Mutating a nanobody against an aminoglycoside acetyltransferase

The target, aminoglycoside N(6')-acetyltransferase type 1 from Vagococcus: MIKECSTKDIHELVILAQEIYHNSSKDELIEEFRSYLNQSNQQILLWTDVTEIVGFAQFSIRTDYVEGTHSSPCGYLEGVFVKETYRHQKIAKKLVQQGQHWTEVNGCSEFASDCEIDNVASLSFHQKIGFKEVSRTIHFLKKDKKR

The starting nanobody: QVQLVESGGGLVQAGDSLRLSCAASGRTGSIDFMAWFRQAPGKEREFVAAISREDGNTYYADSVRGRFTISKDNAKNTVNLRMNSLKSEDTAIYYCAAIRPLGEGSGRGLRLEDYWGQGTQVTVSS

Numbering is sequential along each chain rather than following an antibody scheme. All structures were computed, and every effect on binding is a prediction from those structures, not a measurement.

The site combined a helical face, V120 to K128, with a strand, V80 to V82, and nearby loops. Nanobody F33, F47, A50 and Y59 covered the helix around target V120 and S124, while CDR3 made backbone hydrogen bonds to the strand. Salt bridges included nanobody D32 to target R87, R100 to target E84, and both E54 and D55 to target K128. Each step mutated the nanobody and was compared with the working design, the best up to then.

1. Put simply, F33Y in CDR1 with E54Q in CDR2 was predicted to make the nanobody stick less tightly. Its F33 had rested against target V120, A121 and S124, and E54 had paired with target K128. The variant could not be placed reliably. An added hydroxyl on a largely nonpolar patch or a lost charge might have been responsible.

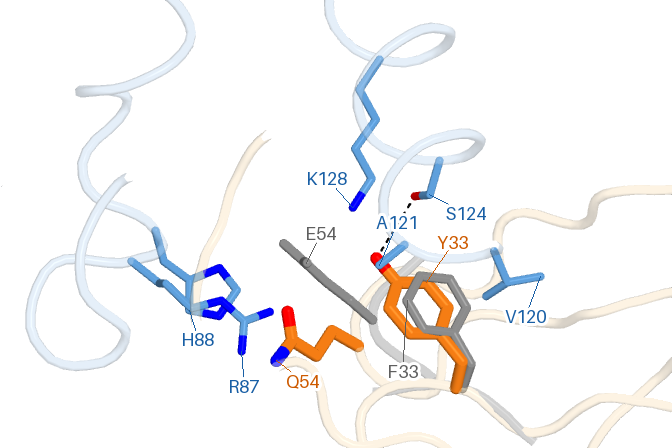
F33Y and E54Q near target V120, A121, S124 and K128, with old side chains gray, new ones orange and target residues blue. Here and below, any dashes link polar atoms that lie close in one sampled model; the discussion ignores those that don't recur across predictions.

2. The modelled interaction suffered with E54R and the CDR3 mutation G109Q. Arginine put a positive charge where glutamate had paired with target K128, and glutamine replaced a glycine whose backbone had bonded to target H22. Repulsion was plausible, but without a dependable pose neither mutation could be singled out.

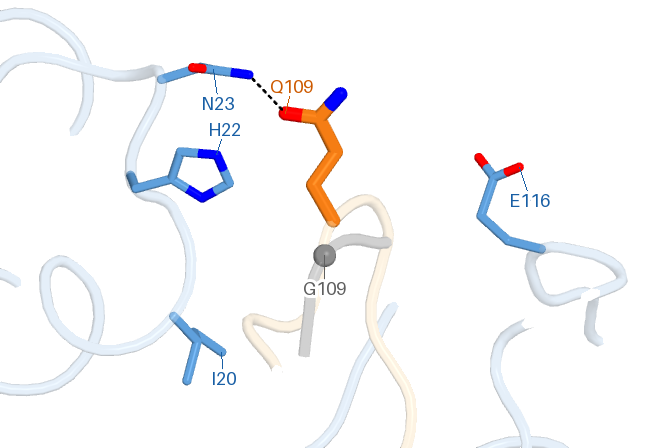
G109Q with target I20, H22, N23 and E116.

3. When R100K and E104M were introduced in CDR3, the computed verdict was impaired binding. R100 had bridged to target E84, while E104 had bonded backbone to backbone with target V82 and lain against R87, A92 and F125. Lysine kept the charge with less reach, and methionine removed an acid, but the pose was too uncertain to say which mattered.

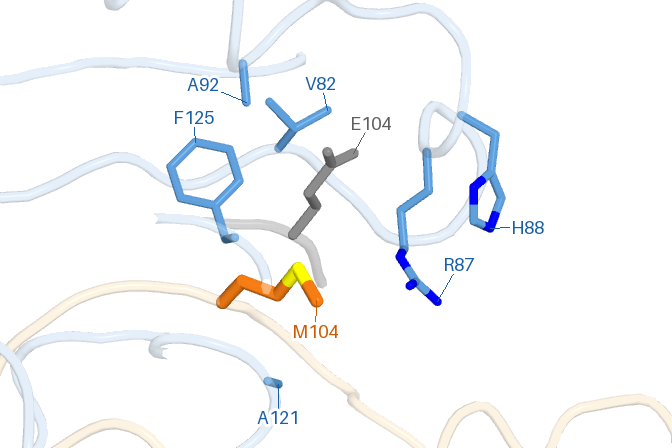
E104M, laid onto the earlier pose, with target V82, R87, A92 and F125.

4. With E104D alone, the nanobody was predicted to bind far worse. No convincing complex emerged, although the charge was preserved. Aspartate is one methylene shorter, so I would infer that glutamate's length helped it lie along target A92 and F125 while its backbone met V82.

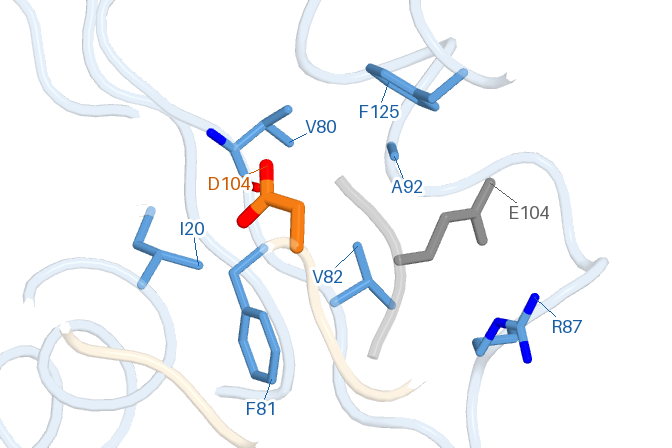
E104D, laid onto the earlier pose, with target V82, R87, A92 and F125.

5. Modelling suggested that D55Y in CDR2 with L110I in CDR3 loosened binding. Tyrosine could not replace the salt bridge to target K128, and isoleucine reshaped a side chain that had leaned on target F81. The pose was again unreliable and the cause unresolved, so the starting sequence remained the working design.

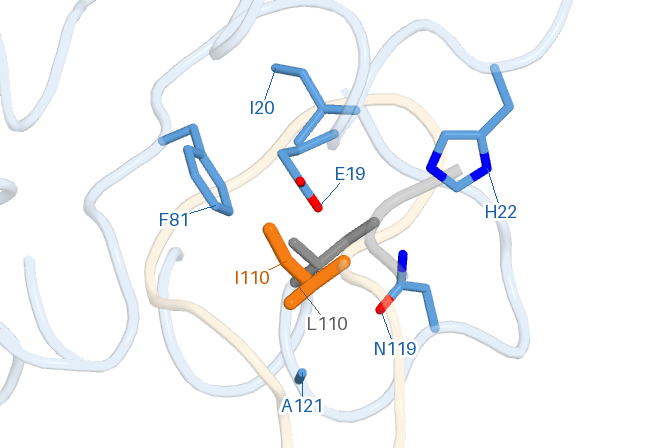
L110I with target I20, H22, F81 and A121.

6. G109F with L110F was predicted to make the nanobody stick more tightly. Position 109 exchanged its backbone bond to target H22 for a ring nestled among target A17, Y21, L29, F33 and F56, while position 110 moved from target F81 to A121. Nanobody R108 switched its salt bridge from target D114 to E32, S106 gained a hydrogen bond to target S122, and P101 lost its packing on target A121. Filling a hydrophobic pocket was the likely benefit, though the mutations were not tested separately. Both entered the working design.

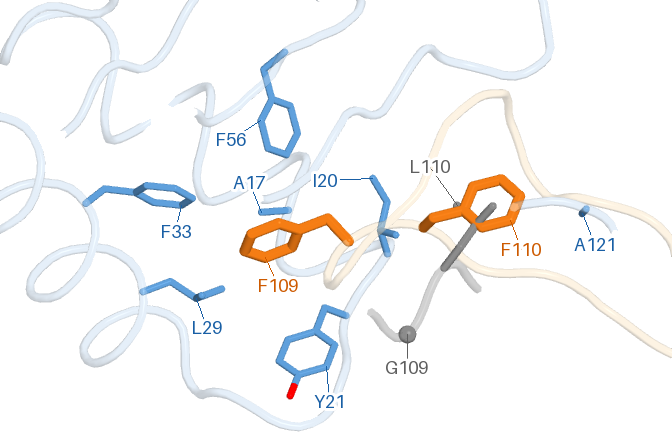
G109F and L110F with target A17, Y21, L29, F33, F56 and A121, the old binder laid onto the new pose.

7. The computed interaction benefited greatly from S106F in CDR3. Serine had touched target F125 and hydrogen-bonded to S122. Phenylalanine kept the backbone bond to target V80 and filled the space between strand residues L77 to V80 and helix residues S122, F125 and H126. That burial apparently outweighed losing the serine's hydrogen bond and nanobody E104's packing on target R87. The mutation was carried forward.

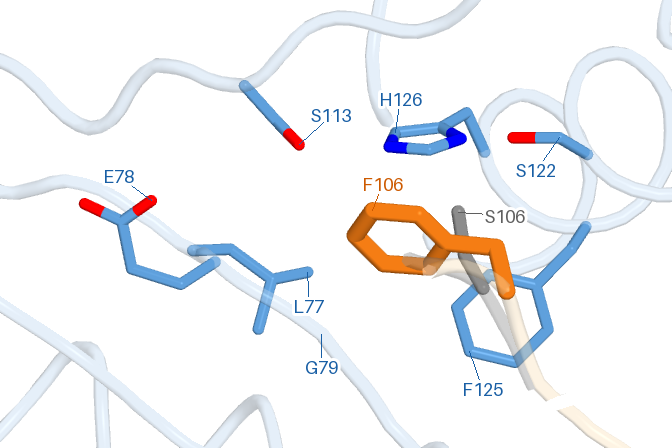
S106F among target L77, E78, G79, S122, F125 and H126.

8. For Y59S in CDR2 with F109L, the predicted verdict was severely impaired binding. Y59 had covered target V120, L123 and S124 and hydrogen-bonded to S124 and Q127, whereas serine made no lasting contact. Leucine at 109 still reached target Y21, F33 and F56, but not A17 or L29. Either loss could have dominated, and new contacts from nanobody F110 and L112 evidently did not compensate.

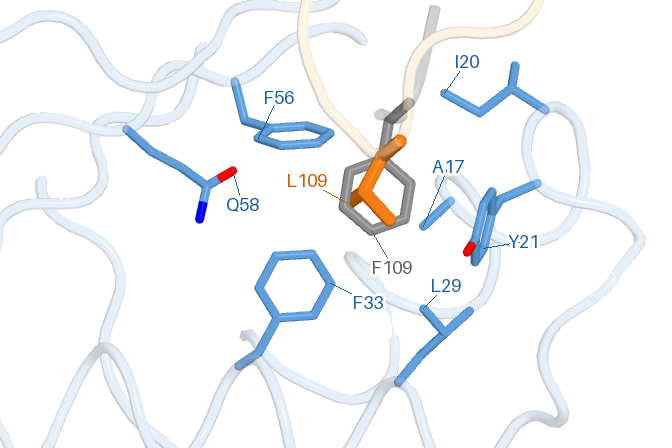
F109L with target A17, Y21, L29, F33 and F56.

9. The variant with P101L in CDR3 bound better in the model. Proline had only grazed target E84 and R87, whereas leucine settled against R87. Arginine's aliphatic stem can make a good partner for a nonpolar side chain, which may explain the gain. L101 joined the working design.

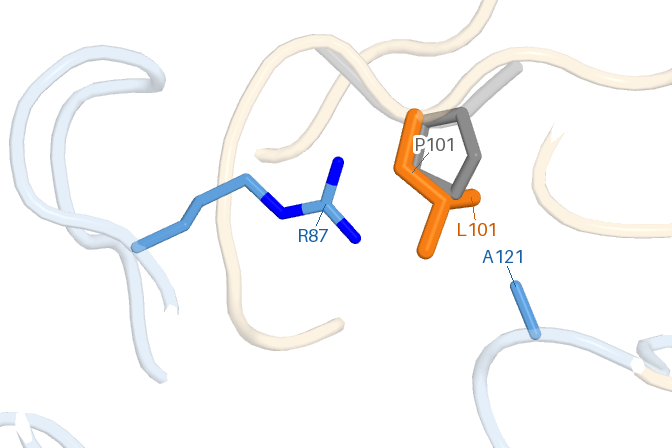
P101L beside target R87 and A121.

10. The modelled complex suggested that D114Y, late in the nanobody's CDR3, left binding essentially unchanged. Neither aspartate nor tyrosine made steady contact with the target, so the ring presumably had nothing to offer there. It was not kept.

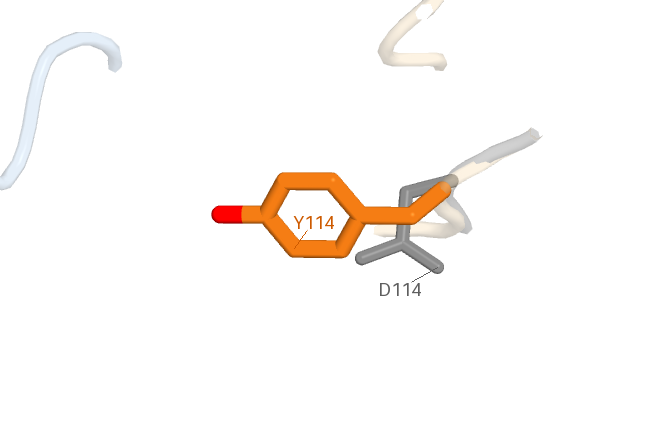
D114Y, with no target residue close enough to draw.

11. F106I was expected to weaken the nanobody's hold. Isoleucine retained the backbone bond to target V80 and most of the same neighbours, but no longer reached E78. Since phenylalanine had also outperformed serine, this pocket seemed to prefer a large, flat side chain.

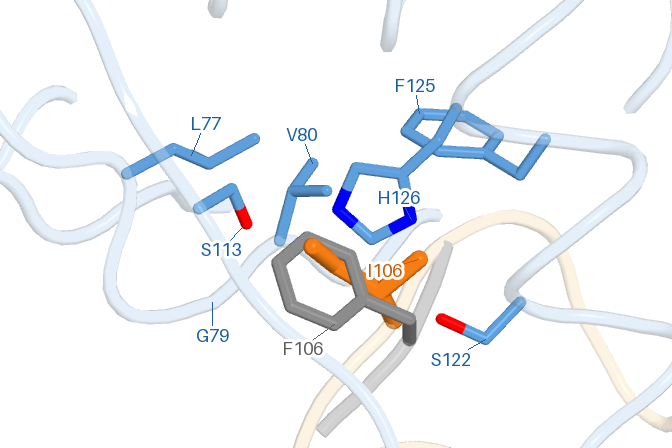
F106I among target L77, G79, V80, S122, F125 and H126.

12. The predicted interaction was largely unaffected by E54D. The shorter acid still formed the salt bridge to target K128, perhaps helped by lysine's flexibility. Nanobody L101 lost its packing on target R87 without an evident net cost. Glutamate stayed.

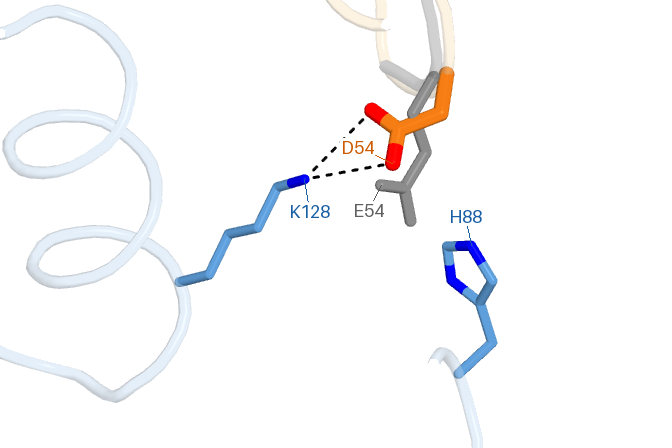
E54D near target H88 and K128.

13. With D32M in CDR1, the computed verdict was weaker binding. Aspartate had formed a salt bridge with target R87, which methionine only brushed, and nanobody L101 also came off that arginine. The acid may have held R87 in position as well as complementing its charge.

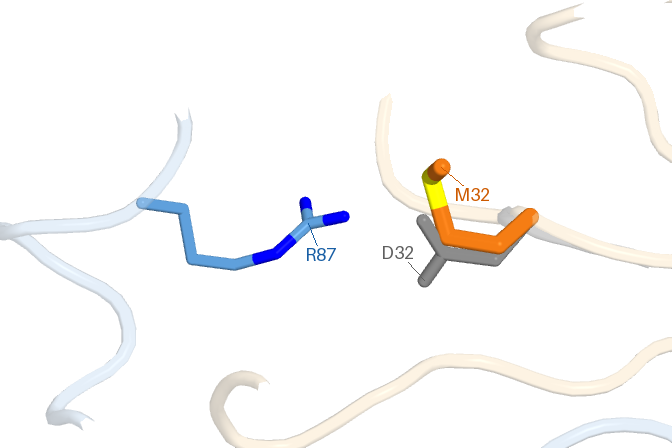
D32M beside target R87.

14. The L101V variant was predicted to bind worse. Valine made a backbone hydrogen bond to target R87 but lacked leucine's packing on it, and nanobody Y59 lost its hydrogen bond to target S124. Like proline, valine may have been too short, although step 12 cautions against crediting that packing alone.

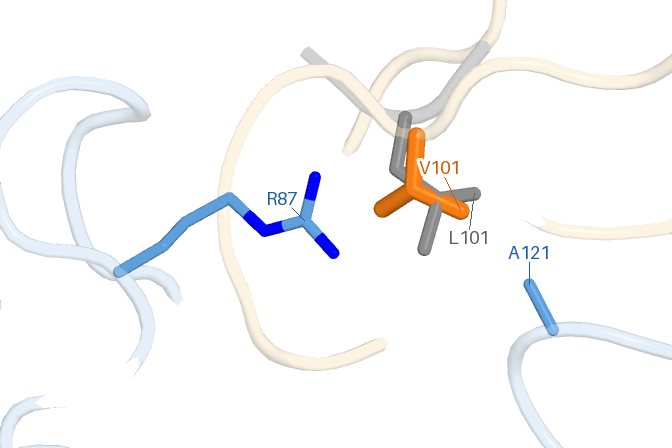
L101V beside target R87 and A121.

15. Modelling indicated that E54D and D114Y together left binding about the same. Nanobody Y114 again had no steady partner, and D54 now only skimmed target K128, suggesting that this salt bridge was not critical in the working design. Neither mutation was retained.

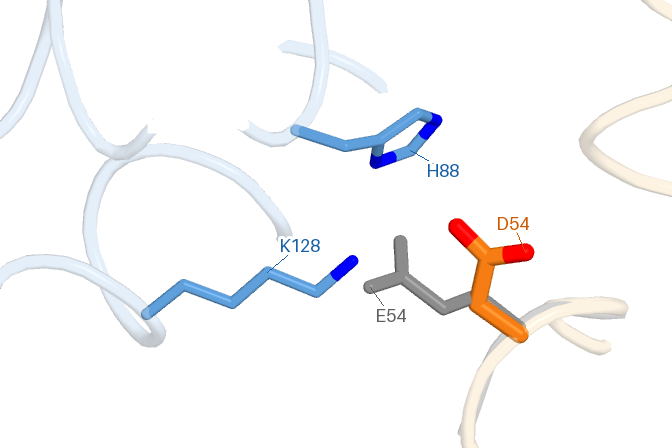
E54D with target H88 and K128.

16. G105F in CDR3 was predicted to make the nanobody stick far less tightly. Glycine had lightly touched target V80 and F125. The ring found target I20 and F81, but its neighbours paid: nanobody G103 lost a backbone bond to target R87, E104 came off target F125, and F106 off target E78. Despite some new contacts elsewhere, the bulk seemed to have displaced a well-seated loop.

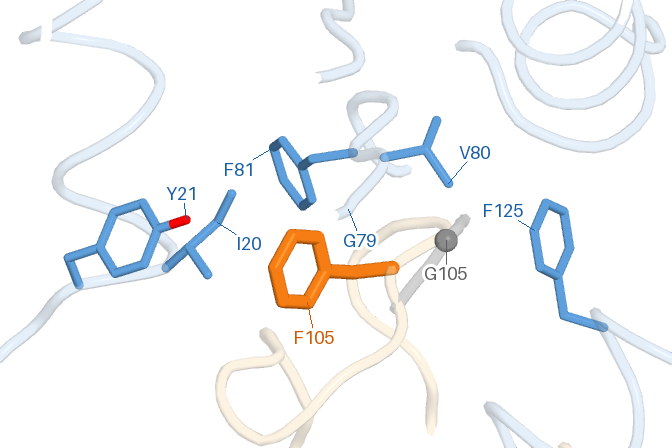
G105F with target I20, V80, F81 and F125.

17. The modelled interaction suffered with L102E in CDR3. Both leucine and glutamate made only glancing contact with target F81 and E84, and nanobody D62 gained packing on target R136, so the contacts did not explain the decline. Repulsion from target E84 was one possibility.

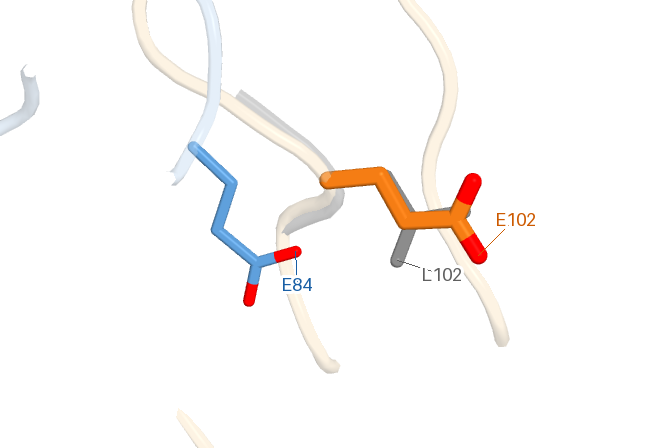
L102E near target E84.

The best design was the one reached at step 9, carrying P101L, S106F, G109F and L110F. It had a confidently modelled interface and was predicted to bind far better than the start.

Its sequence: QVQLVESGGGLVQAGDSLRLSCAASGRTGSIDFMAWFRQAPGKEREFVAAISREDGNTYYADSVRGRFTISKDNAKNTVNLRMNSLKSEDTAIYYCAAIRLLGEGFGRFFRLEDYWGQGTQVTVSS

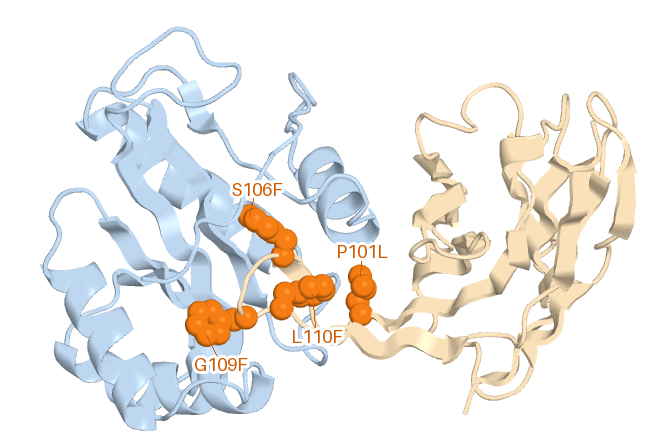
The whole final complex, with the target pale blue, the nanobody pale orange and side chains that differ from the start as orange spheres.

The predictions favored a CDR3 that filled two pockets with aromatic rings. The clearest case was phenylalanine at 106, between the target's L77 to V80 strand and F125. The other was phenylalanine at 109, against target A17, Y21, L29, F33 and F56, though it was never tested alone and its companion F110 ended with no steady contact. They also favored glutamate at 104, glycine at 105 and intact backbone bonds to target V80 and V82. Target R87 was best served by an acid at nanobody 32 and leucine at 101, while nanobody F33 and Y59 covered the helix around target V120 and S124.

The changes to avoid, by these predictions, were shortening 101 or 104, shrinking 106, adding bulk at 105, removing the charge at 32, putting an acid at 102, and trimming 59 and 109 together. Either acid served at nanobody 54, and a ring at nanobody 114 offered no expected gain.